# Minibinder variants against a Burkholderiales thioredoxin-like protein

The target is a thioredoxin-like fold domain-containing protein from Burkholderiales.

Target sequence: MFAALALPRAGTAAGGATLPRPASLAAEIERAVAGGKALVVMVSLEGCPYCKLVRESYLAPLRAGGQPVVEIEMARSLPLVDAQGRASTHEQVVRALGVRVAPTVLFLGRRGAEAAPRITGMPLPDFYGAYLQERVEAGNRAVSG

Starting binder: QSKLEAAQLQAFEEDKDAMKSYDFEPPKSLDDFKSSVKSIEELDNGTVEIRQKNGSGFVVLLN

All structures and outcomes here are computed predictions, not laboratory measurements.

## Trial 1: L61->W

With L61->W, in the binder's third strand, predicted affinity increases. Leucine rests against target M74. Tryptophan keeps that contact, reaches target A75, E91 and R95, and forms a backbone hydrogen bond with target R100. The broader ring probably covers this patch better, outweighing the loss of binder Q10's bond to target R100 and binder N54's contact with target L124. The mutation is carried forward.

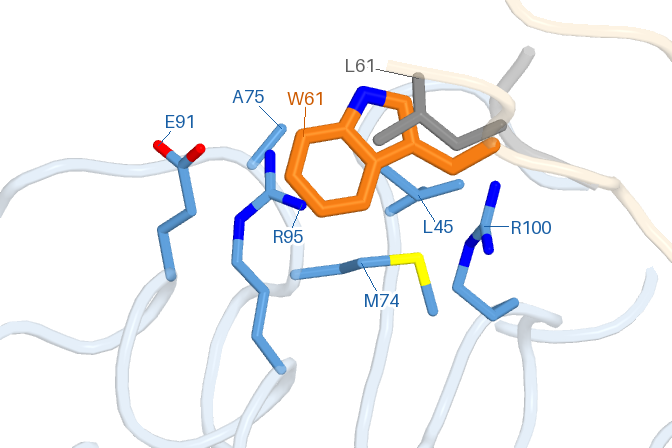
L61->W with target L45, M74, A75, E91, R95 and R100, showing the old side chain in gray, the new in orange and target residues in blue. These views use one predicted model apiece and draw its polar contacts as dashes; a bond that most other predictions lack is treated as absent in the text.

## Trial 2: R51->K and V60->N

The pair R51->K and V60->N ranks worse than the best design so far. Before and after, binder position 51 in the second strand only grazes target Y50, as position 60 in the third does target R100 and V101. Binder Q10 and E14 gain polar contacts with target R100, while binder N45 loses a hydrogen bond to target E46. Asparagine's low strand propensity may contribute. Neither mutation is kept.

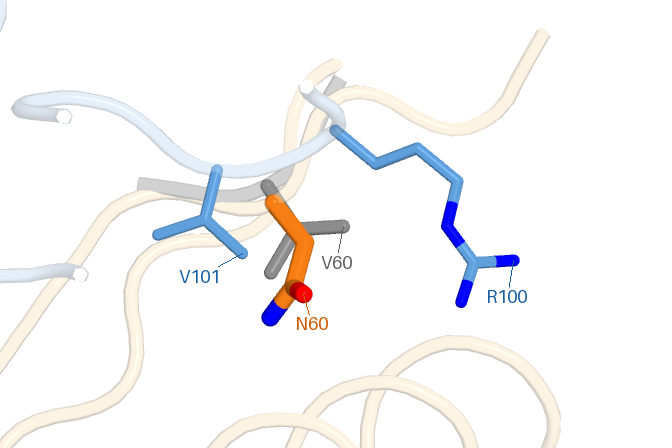
V60->N beside target R100 and V101.

## Trial 3: G55->S and V59->L

Predicted binding is much weaker with G55->S and V59->L, both in the third strand, and the binder cannot be placed reliably. Binder V59 normally sits against target L45 and C48 and pairs its backbone with target A102, whereas binder G55 is peripheral. Leucine may fit poorly, or serine may restrict the backbone. Both are dropped.

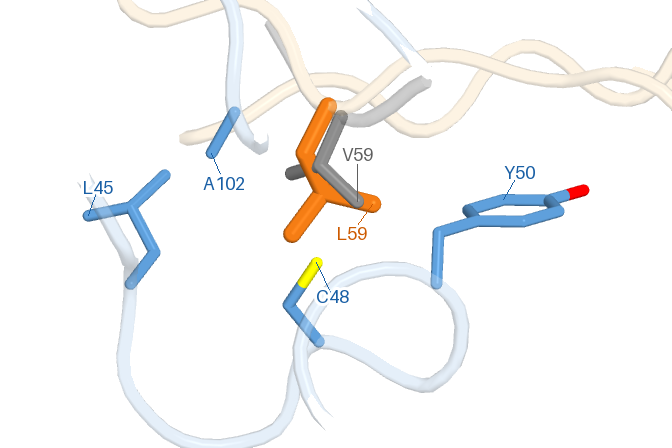
V59->L with target L45, C48, Y50 and A102.

## Trial 4: G57->S and F58->T

The modelled interface deteriorates with G57->S and F58->T, also in the third strand. Serine retains the backbone bond to target M122 and adds contact with target Y50, but threonine hardly reaches target V101 and G121, which phenylalanine covers. Losing the ring is a plausible cause, though it is not tested alone. The pair is set aside.

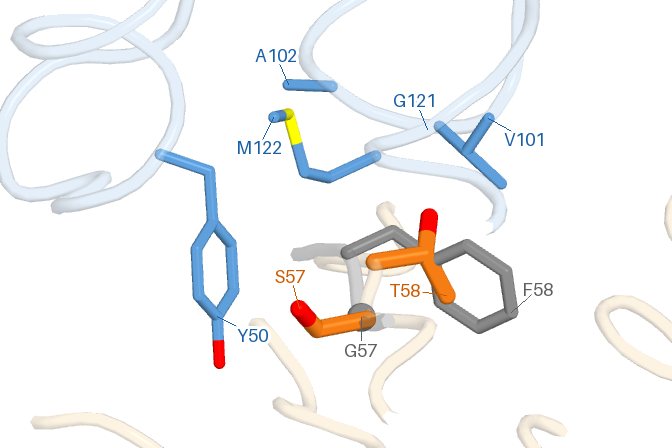
G57->S and F58->T with target Y50, V101, A102, G121 and M122.

## Trial 5: T47->S and G57->P

Together, T47->S and G57->P leave predicted affinity about the same. In the second strand, serine gives up most of threonine's contact with target L45. Proline, lacking an amide hydrogen, loses the backbone bond to target M122 but leans against target Y50. These and other gains and losses may cancel. The best design so far still carries only L61->W.

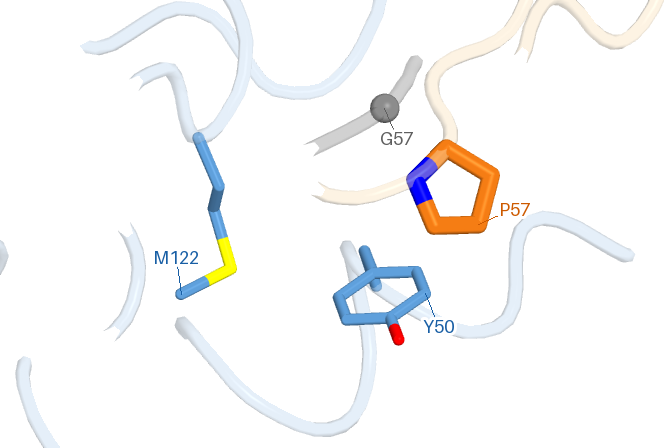
G57->P with target Y50 and M122.

## Trial 6: S21->K and L62->K

The modelled interaction gets stronger with S21->K and L62->K, and both are kept. In the first helix, binder position 21 trades a backbone hydrogen bond to target R135 for contact with target Y131 and a salt bridge to target E134. Lysine seems suited to this, offering a long hydrocarbon stem and a positive tip. Binder loop position 62 loses its backbone bond to target R100, which binder A7 and Q10 now engage. Either mutation could be responsible for the gain.

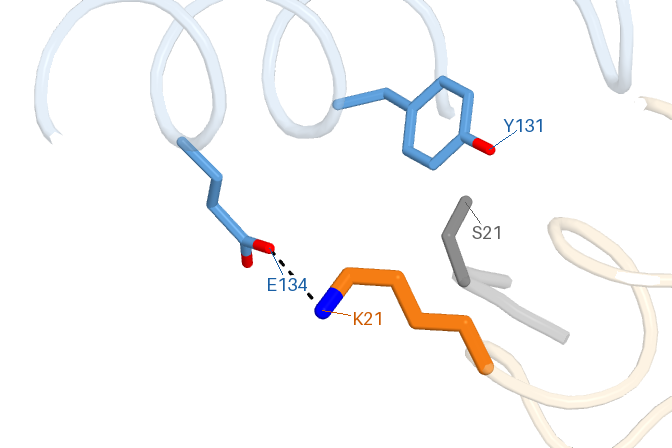
S21->K with target Y131 and E134, the old binder laid onto the new pose.

## Trial 7: A7->K and S56->T

With A7->K and S56->T, the design ranks far worse and its placement becomes uncertain. In the best design so far, helix residue A7 lies against target R100, while strand residue S56 only skims target Y50 and M122 to P125. A lysine could crowd and repel the arginine, although the threonine may also matter. Neither is retained.

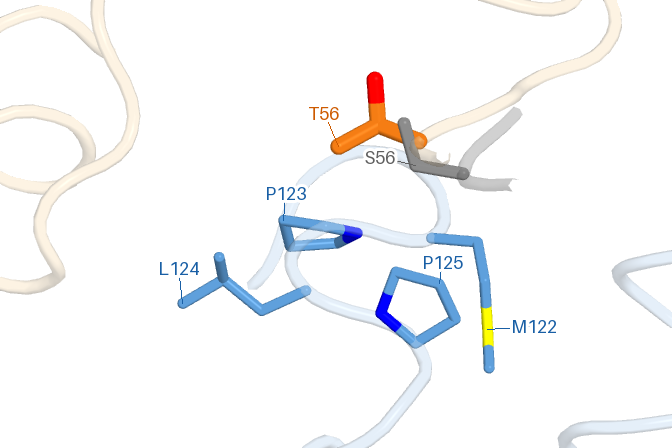
S56->T with target M122, P123, L124 and P125.

## Trial 8: E49->V and V60->K

Predicted affinity decreases sharply with E49->V and V60->K, leaving no dependable binding geometry. Beforehand, binder E49 in the second strand contacts target P49 and Y50, and binder V60 brushes target L45 and R100. Shortening the first side chain or bringing positive charge near the arginine might explain the drop. Both are discarded.

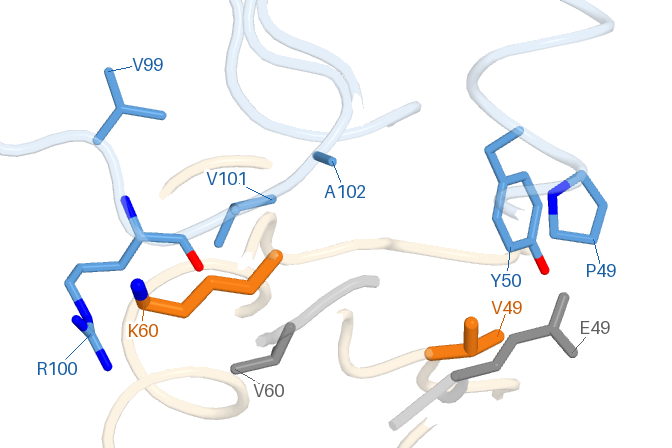
E49->V and V60->K laid onto the earlier pose, with target P49, Y50, V99, R100, V101 and A102.

## Trial 9: E14->V and V59->I

Combining E14->V and V59->I makes predicted binding far weaker, with no trustworthy pose. In the best design so far, helix residue E14 nestles among target I119, T120, P123 and Y131, hydrogen-bonds to the T120 backbone and Y131, and forms a salt bridge with target R135. A valine side chain cannot supply those polar interactions. Isoleucine also adds bulk near target C48, so the cause remains ambiguous. Neither is kept.

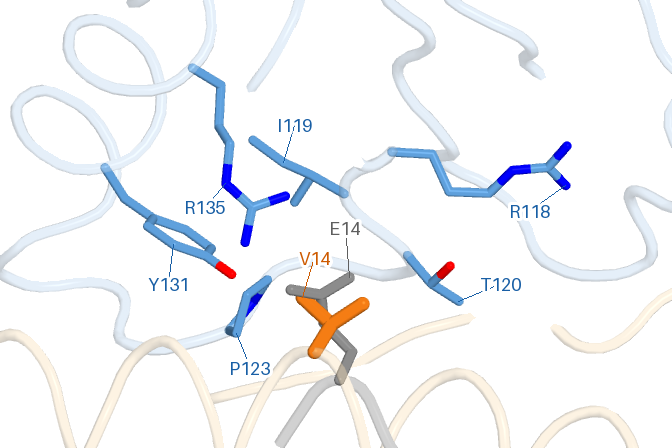
E14->V with target R118, I119, T120, P123, Y131 and R135.

## Trial 10: E14->K and Y22->F

The helix mutations E14->K and Y22->F rank far worse, and the complex is no longer confidently modelled. Lysine reverses the charge facing target R135, probably turning attraction into repulsion. Phenylalanine keeps the ring that binder Y22 sets against target L124 and F127, so it looks the milder change. Both are dropped.

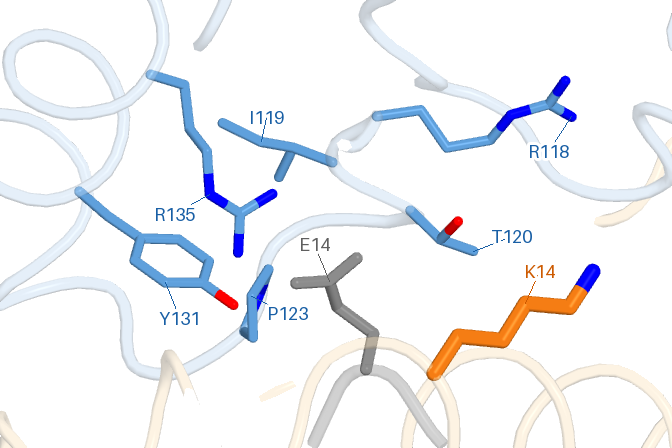
E14->K laid onto the earlier pose, with target R118, I119, T120, P123, Y131 and R135.

## Trial 11: K3->Y and A7->Q

With K3->Y and A7->Q, early in the first helix, the modelled interaction gets much weaker and no reliable arrangement emerges. Binder K3 has no consistent target contact, while A7 meets target R100. Position 7 may need a small side chain, though neither larger replacement is tested alone. The best design so far stands.

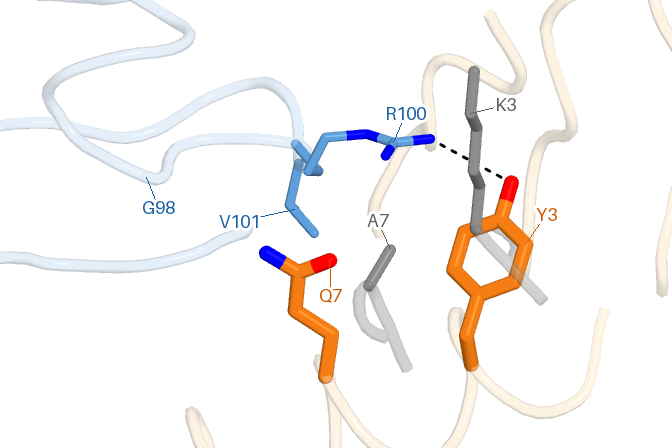
K3->Y and A7->Q with target G98, R100 and V101.

## Trial 12: Y22->I

On its own, Y22->I decreases predicted affinity. Tyrosine contacts target L124 and F127, whereas isoleucine meets target P123, L124 and Y131 in a shifted pose. The middle of the helix gains contacts, but binder A7 loses its contact with target R100, and binder Q10 its bonds to target G98 and R100. The aromatic side chain may help hold the helix in position. Y22 stays.

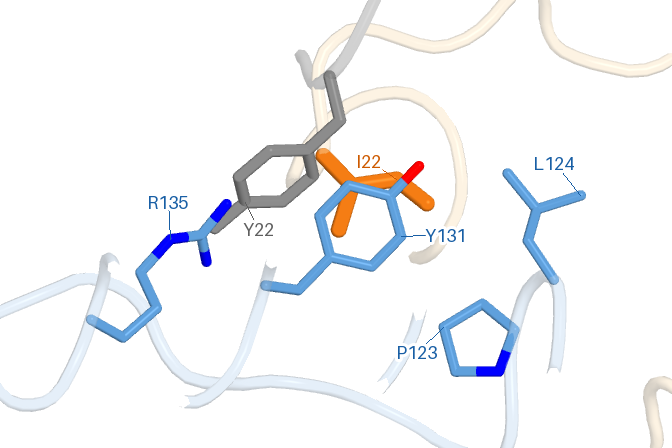
Y22->I with target P123, L124, Y131 and R135, the old binder laid onto the new pose.

## Trial 13: K21->Y

The single mutation K21->Y greatly weakens predicted binding and leaves the binder's position unresolved. Lysine lies along target Y131 and pairs with target E134. Tyrosine cannot form that salt bridge, and its bulky ring may also be hard to accommodate. K21 is retained.

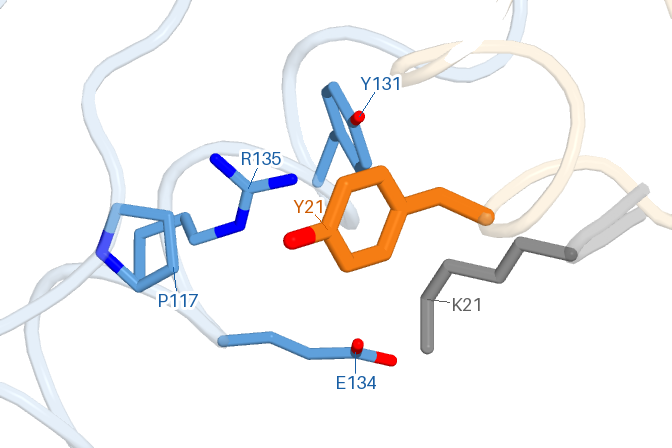
K21->Y laid onto the earlier pose, with target P117, Y131, E134 and R135.

## Trial 14: K21->G and F24->Y

The modelled interface deteriorates severely with K21->G and F24->Y, and no pose can be trusted. Glycine removes the charge facing target E134 and tends to destabilize helices. In the following binder loop, tyrosine adds a hydroxyl where F24 meets the hydrophobic target residues L124 and F127. Either could be costly, and neither is kept.

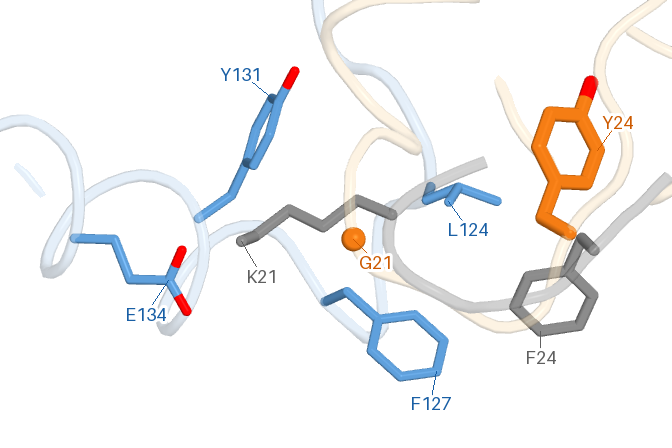
K21->G and F24->Y laid onto the earlier pose, with target L124, F127, Y131 and E134.

## Trial 15: R51->E and F58->Y

Predicted binding is stronger with the strand mutations R51->E and F58->Y. Binder position 51 still only grazes target Y50, and the ring at position 58 still covers target V101. Binder N54 regains contact with target L124, but the contacts do not clearly explain the gain. Both mutations are carried forward.

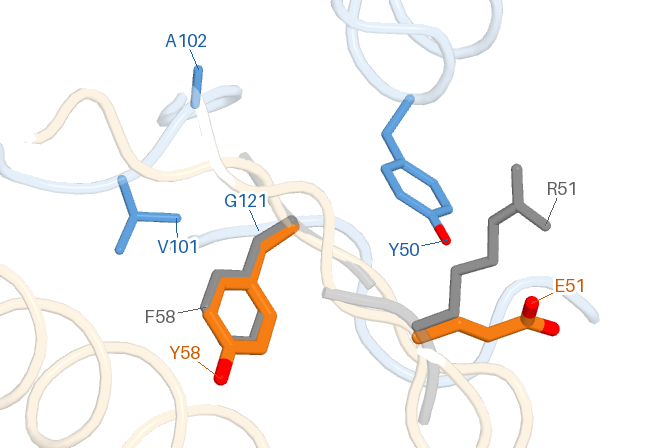
R51->E and F58->Y with target Y50, V101, A102 and G121.

## Trial 16: E14->N and K21->S

With E14->N and K21->S, predicted affinity decreases greatly. Asparagine touches target V101 and T120 but lacks glutamate's hydrogen bonds and its salt bridge to target R135. Serine exchanges the salt bridge with target E134 for a backbone bond to R135. Binder A6 and A7 also lose contact with target R100, suggesting that the charged pairs help seat the whole helix. Both mutations are dropped.

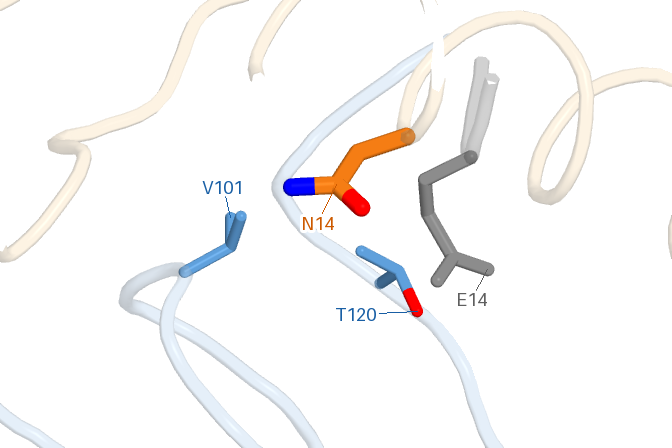
E14->N with target V101 and T120, the old binder laid onto the new pose.

## Final design: S21->K, R51->E, F58->Y, L61->W and L62->K

The design from trial 15 is the best overall, ranking far better than the start, with a confidently predicted interface.

Final binder: QSKLEAAQLQAFEEDKDAMKKYDFEPPKSLDDFKSSVKSIEELDNGTVEIEQKNGSGYVVWKN

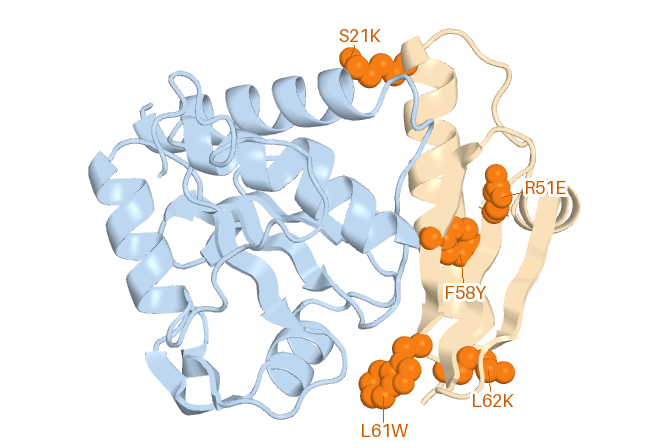
The final complex, with the target pale blue, the binder pale orange and side chains that differ from the start as orange spheres.

## What this target wants from a binder

Along the binder's third strand, the predictions favor a large aromatic side chain at position 61, covering target L45, M74, A75 and E91. This is the only gain traced to a single mutation. The best design also has a ring at position 58 over target V101, with binder G57 and V59 pairing to the backbone of target M122 and A102.

Along the first helix, the predictions favor complementary charges: binder E14 facing target R135, and binder K21 facing target E134. They also favor aromatic Y22, which joins binder F24 on the target patch of L124, F127 and Y131, and apparently a small residue at binder position 7 beside target R100.

The clearest mutations to avoid are K21->Y and Y22->I, each tested alone. Replacing binder E14, V59 or V60, enlarging A7, or removing the ring at position 58 also accompanies weaker predicted binding, though that evidence comes only from paired mutations.